# Substitutions in a minibinder for Streptomyces alpha-amylase

The target is alpha-amylase from Streptomyces, possibly a single domain of it: MAPATDPAPSCVTVYESWRYTQVENACAETMSLQVVYQDGAEGPCHTVRSGDVTTIGEGYLGPHGRVHHVAVCAAPVSATGVAPVG

The starting minibinder is: SNHNFFAGGTPDDREMDRLITEAILLLKTDRKRAEEIIRKIYNMLAEVNPTVARIFYDLMTTGDVEKARAEAEKLPESQRKAMLYIISKYMRLN

Co-folded model of the target and the binder:
Amino acid sequence: MAPATDPAPSCVTVYESWRYTQVENACAETMSLQVVYQDGAEGPCHTVRSGDVTTIGEGYLGPHGRVHHVAVCAAPVSATGVAPVG
Amino acid sequence: SNHNFFAGGTPDDREMDRLITEAILLLKTDRKRAEEIIRKIYNMLAEVNPTVARIFYDLMTTGDVEKARAEAEKLPESQRKAMLYIISKYMRLN
């Protein structure tokens, strides 16, 4: 699992709008990326394929405000059908 | 330095900035049309931040800049700066 503070490389571009944050992955590889907000909150980890533009976070009018940076994270892999039998 | 909230951002930001500008300008010449656009903006903002939406709506319908500024100052930094941008535009254009 990559640390939440591992900044994305410069081939990842961040686009903040008033209602969402998107990233463009211009890197050669698929990346797992999360938003780190100015208030310290961290968004969920998203897999973003090479060449894709993907919404991965809230916009600057949302509850966490502006983005501080985008970080590399562990892919959001959960074993499908994890059987948490209650 | 001032971040270009709405104006210099994504296409979404530019469209919202255009709508806000249009609504403010129409308040002086076609209030019925201005109010239609104000309601559209309100609905769009309310999906993301109902407090900002209400402050915007009250500003546009009453013209009470001092109240809007006072309410904006209570917001967290990002929402506050965005609302102050709108208030500044209102004062410049109205």

Every structure here, and every gain, loss or lack of change in binding, is a computed estimate rather than a measurement.

1. What does H3Q/F5I do in the binder's N-terminal loop? The mutant is predicted to bind about as well as the starting design, which remains the incumbent. Gln3 gives up the contact His3 made with the target's Arg66, while Ile5 lies against the target's Tyr60, as Phe5 did, and adds a backbone hydrogen bond. Neither original ring seems essential.

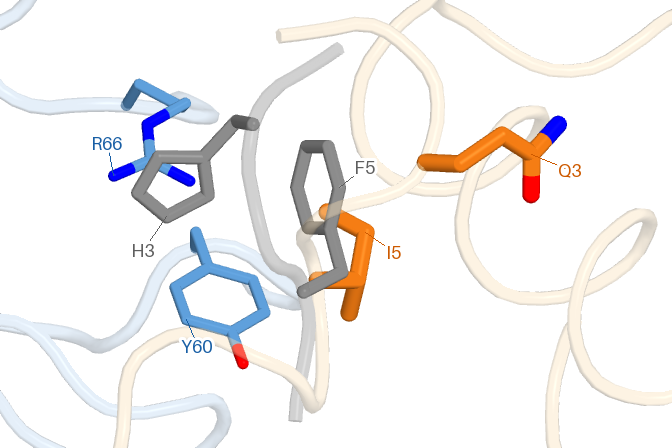
H3Q/F5I near the target's Tyr60 and Arg66, with old side chains in gray, new ones in orange and target residues in blue. In every panel, a dashed line is a polar contact in that particular model; the text counts only contacts that most of the models share.

2. How does D12S/D13V, in helix 1, fare? It is a far poorer predicted binder and is dropped. Asp12 formed a salt bridge with the target's Arg19, and Asp13 hydrogen-bonded to the target's Tyr60 and Trp18 backbone. The mutant has no reliable docked position, plausibly because removing both carboxylates dismantles this polar anchor.

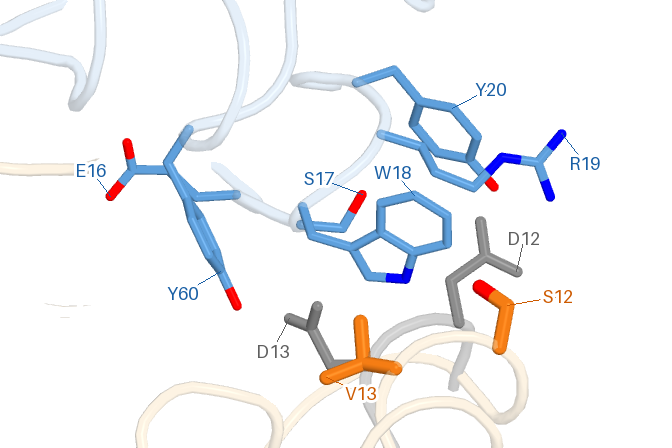
D12S/D13V with the target's Ser17, Trp18, Arg19 and Tyr60.

3. What follows from N49F, in the loop after helix 2? A poorer predicted binder results, so Asn49 stays. Its hydrogen bond to the backbone of the target's Leu61 gives way to ring contacts with Trp18, Leu61 and Gly62. The binder's Val48 loses touch with Trp18 and Leu61, suggesting that the ring displaces useful packing.

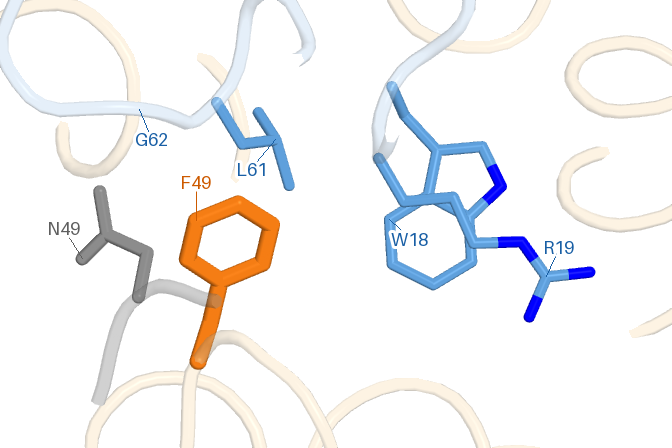
N49F beside the target's Trp18, Leu61 and Gly62.

4. Does A53G/Y90F, in helices 3 and 5, matter? Predicted binding is essentially unchanged, and the incumbent stands. Neither position keeps steady contact with the target, before or after.

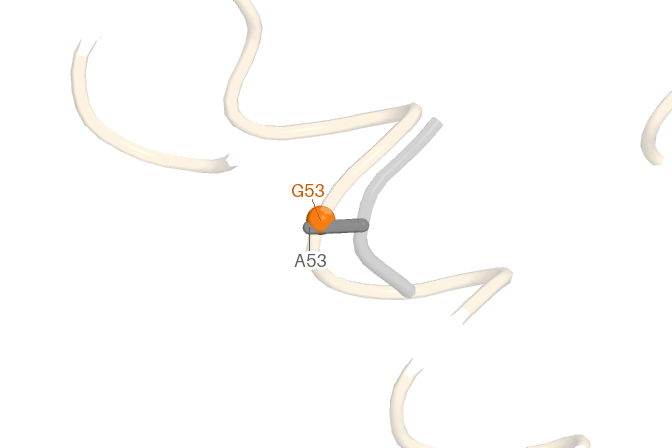
A53G, with no target residue close enough to draw.

5. What about N4F, in the N-terminal loop? This mutant is a better predicted binder and becomes the incumbent. Asn4 had no lasting target contact, whereas Phe4 rests against the target's Glu16, Tyr60 and Arg66. A flat ring probably suits the surface formed by tyrosine and the long side chains of its charged neighbors.

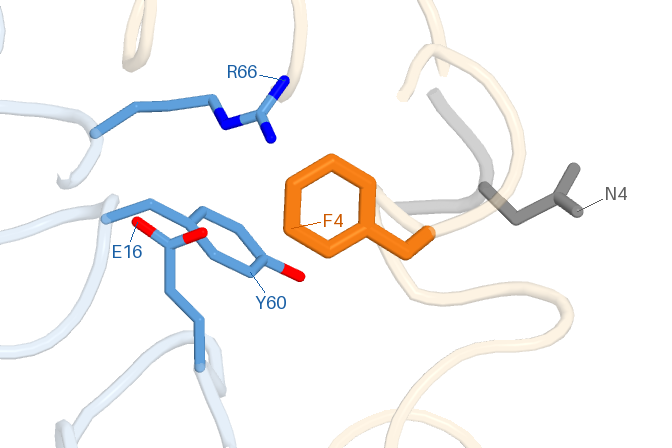
N4F with the target's Glu16, Tyr60 and Arg66.

6. How does L45F in helix 2 compare? The substitution makes a much poorer predicted binder and is discarded. Leu45 packed against the target's Trp18, but with phenylalanine no convincing complex emerges. The larger, stiffer side chain may not fit beside the tryptophan.

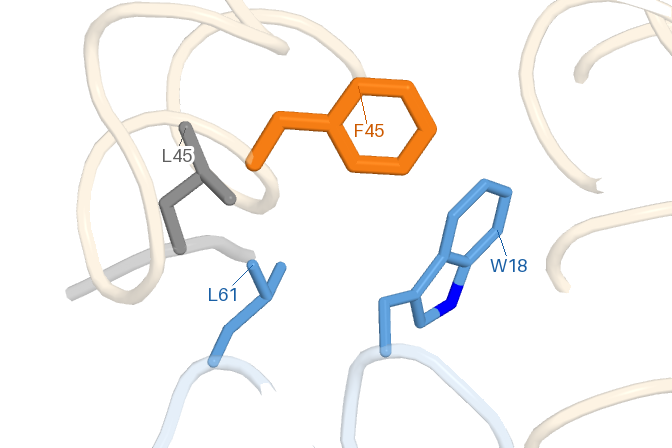
L45F near the target's Trp18 and Leu61.

7. What happens with F4W? It is a poorer predicted binder than the incumbent, so Phe4 remains. Trp4 still reaches the target's Arg66 but loses Glu16 and Tyr60. The site appears to match phenylalanine's shape better than that of the larger indole.

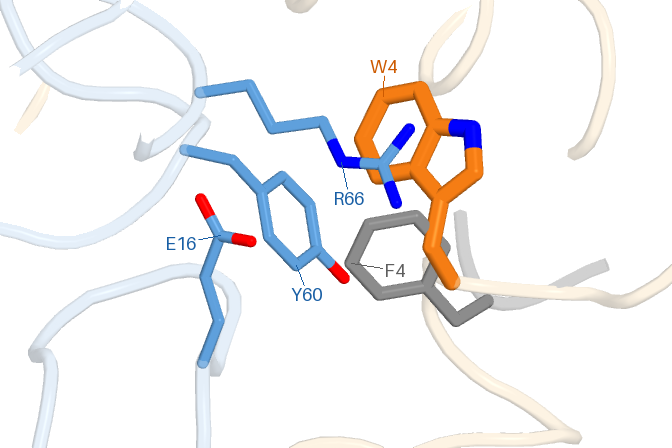
F4W with the target's Glu16, Tyr60 and Arg66.

8. Where does D12E/V48I, in helices 1 and 2, land? It is neither a better nor a poorer predicted binder, and is not kept. Unlike Asp12, the longer Glu12 hydrogen-bonds to the target's Tyr20, and the salt bridge to Arg19 passes from position 12 to the binder's Glu47. Ile48 touches the target's Trp18, Arg19 and Leu61, just as valine did.

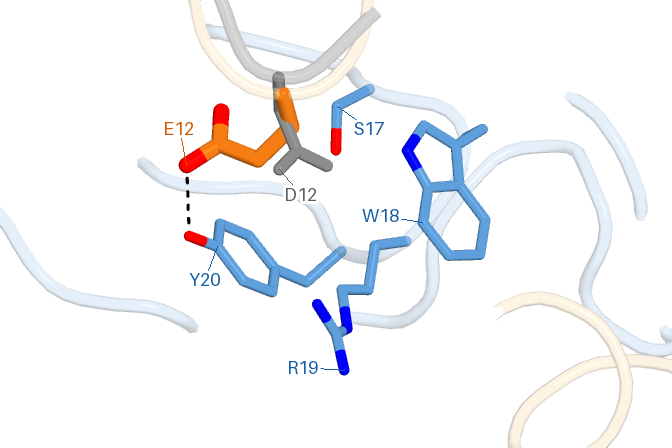
D12E among the target's Ser17, Trp18, Arg19 and Tyr20.

9. And D12E/D13E, in helix 1? The pair gives a poorer predicted binder, leaving the incumbent in place. Glu12 again trades the target's Arg19 for Tyr20, and Glu13 keeps Asp13's partners, but the binder's Phe4 and Phe5 both lose the target's Arg66. Since D12E was tolerated in mutant 8, the extra length at 13 is the likelier cause, though it is not tested alone.

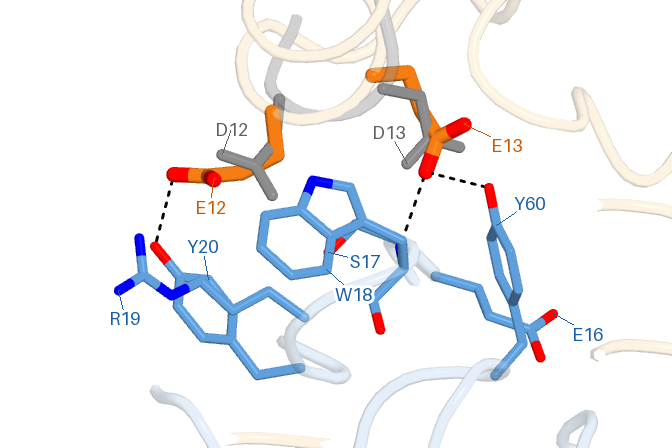
D12E/D13E with the target's Trp18, Arg19, Tyr20 and Tyr60.

10. What is the effect of F5Y/G8S in the N-terminal loop? The result is a better predicted binder, and both substitutions carry forward. Tyr5 keeps Phe5's packing against the target's Tyr60 and Arg66. Ser8 grazes the target's Glu16, where glycine made no steady contact, and the binder's Val52 touches the target's Leu61. Serine might steady the loop, but neither substitution can be credited separately.

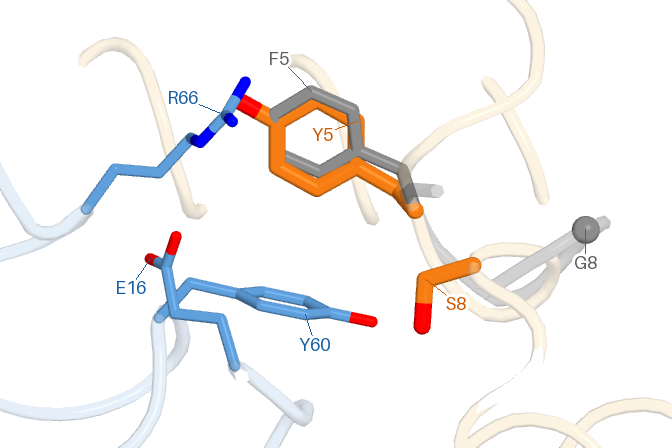
F5Y/G8S beside the target's Glu16, Tyr60 and Arg66.

11. How does the same loop respond to F4I/F6V? This is a far poorer predicted binder and is set aside. Ile4 holds none of Phe4's contacts. Val6 preserves the backbone hydrogen bond to the target's Tyr60 but loses Phe6's packing on Trp18 and Leu61. These shorter, branched side chains probably cannot cover what the rings did.

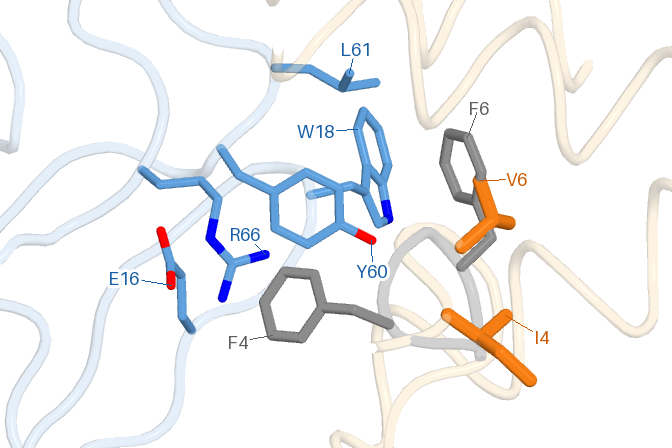
F4I/F6V with the target's Glu16, Trp18, Tyr60, Leu61 and Arg66.

12. Does V48I/K81M, in helices 2 and 5, shift anything? Predicted binding stays about level, and the incumbent is retained. Ile48 again matches valine's contacts, position 81 stays clear of the target, and the binder's Gln79 loses its hydrogen bond to the target's Gly62 backbone. Position 48 seems to have room for an extra carbon.

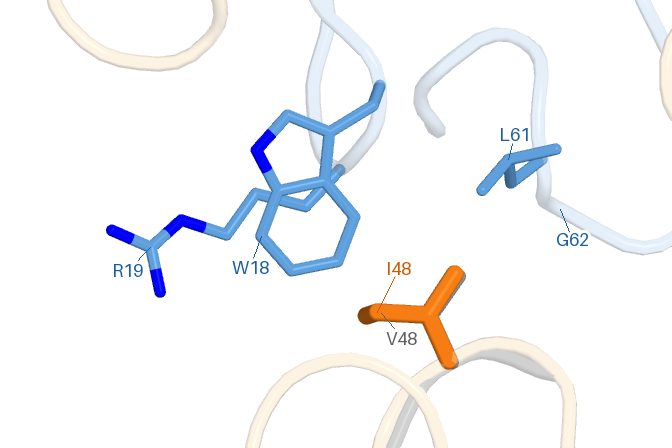
V48I against the target's Trp18, Arg19 and Leu61.

13. What comes of D13E/S78T, in helices 1 and 5? The mutant is a much poorer predicted binder and goes no further. Glu13 again keeps aspartate's partners. Thr78 packs against the target's Tyr60 and Arg66 but lacks Ser78's hydrogen bond to the Tyr60 backbone, and the binder's Phe4 loses the target's Glu16. Added bulk on either side of Tyr60 may disturb the fit, with the blame undivided.

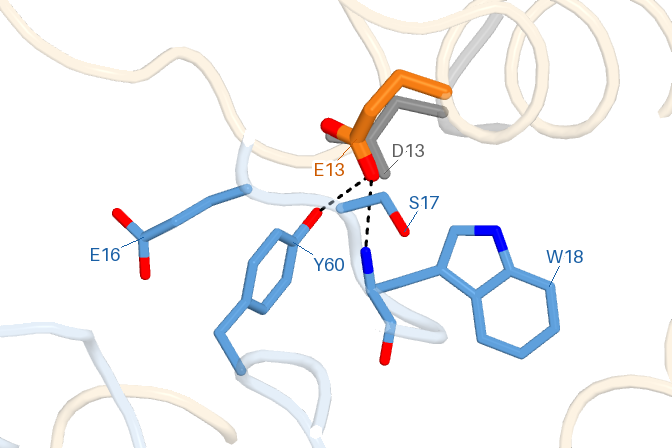
D13E near the target's Ser17, Trp18 and Tyr60.

14. How does F4P/M44F, in the N-terminal loop and helix 2, perform? It too is a far poorer predicted binder, and the incumbent holds. Pro4 loses all of Phe4's contacts. Phe44 touches the target's Trp18 as methionine did, but the binder's Asp12 loses its hydrogen bonds to Ser17 and Trp18. Losing Phe4 probably contributes, though Phe44 may as well.

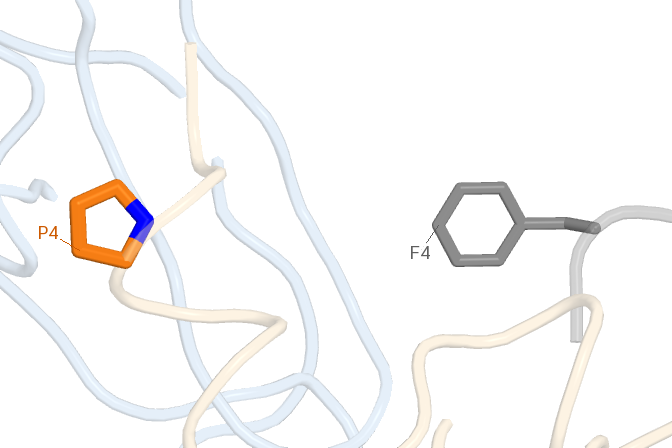
F4P, with the old binder laid onto the new pose and no target residue close enough to draw.

15. What does D12E/L26Y do in helix 1? It yields a better predicted binder, the new incumbent. Glu12 gains a hydrogen bond to the target's Tyr20 and keeps its backbone bond to Trp18, while the binder's Glu47 takes over the Arg19 salt bridge. Position 26 has no steady target contact with either side chain. The same rearrangement brought no gain in mutant 8, so contacts alone do not explain this result.

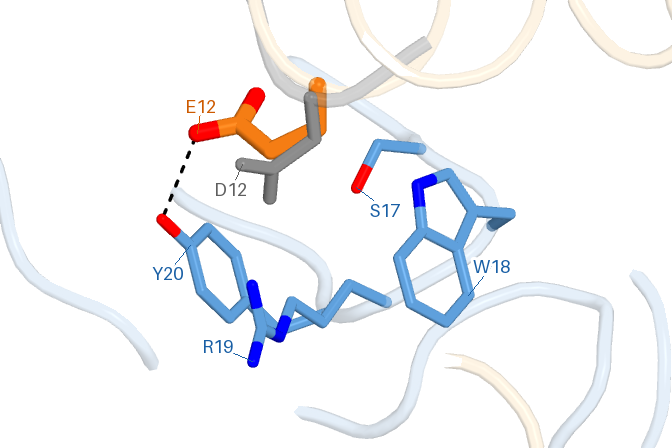
D12E with the target's Ser17, Trp18, Arg19 and Tyr20.

16. What if F4N/S8G restores these starting loop residues? The reversion is a poorer predicted binder and is not adopted. Asn4 loses the ring's packing on the target's Glu16, Tyr60 and Arg66, and Gly8 loses the hydrogen bond Ser8 now makes to the Glu16 backbone. This agrees with mutant 5 on phenylalanine but leaves serine's share uncertain.

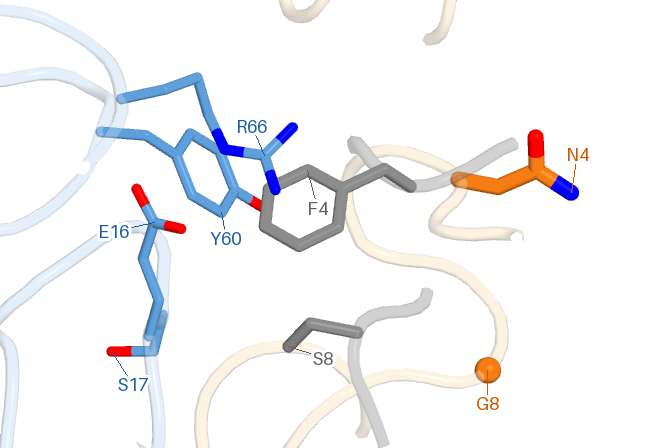
F4N/S8G near the target's Glu16, Tyr60 and Arg66.

The best design is mutant 15, which carries N4F/F5Y/G8S/D12E/L26Y and is a far better predicted binder than the start, with a confidently modelled interface: SNHFYFASGTPEDREMDRLITEAILYLKTDRKRAEEIIRKIYNMLAEVNPTVARIFYDLMTTGDVEKARAEAEKLPESQRKAMLYIISKYMRLN

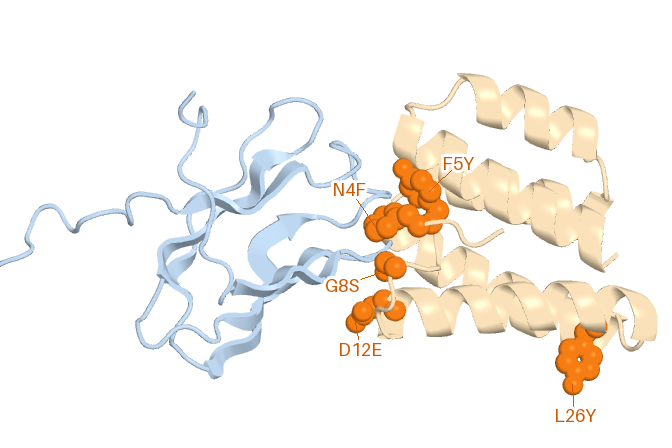
The final complex, with the target in pale blue, the binder in pale orange and side chains that differ from the start as orange spheres.

For this target, the predictions favor a binder that engages two mostly loop regions, Tyr15 to Tyr20 and Tyr60 to Arg66. Phenylalanine at binder position 4 is the best-supported choice, covering the target's Glu16, Tyr60 and Arg66, with Tyr5 alongside. The target's Trp18 is best surrounded by the binder's hydrophobic Phe6, Met16, Met44, Leu45 and valine or isoleucine at 48.

Among polar binder residues, the predictions favor aspartate at 13, either acid at 12, and a carboxylate from 12 or 47 for the target's Arg19. Small side chains at Ser8, Asn49 and Ser78 supply hydrogen bonds to the target's backbone. They disfavor replacing Phe4, putting phenylalanine at 45 or 49, and removing both acids at 12 and 13. Glu13, Thr78, Val6 and Phe44 also warrant caution, although each appears only in combination with another substitution.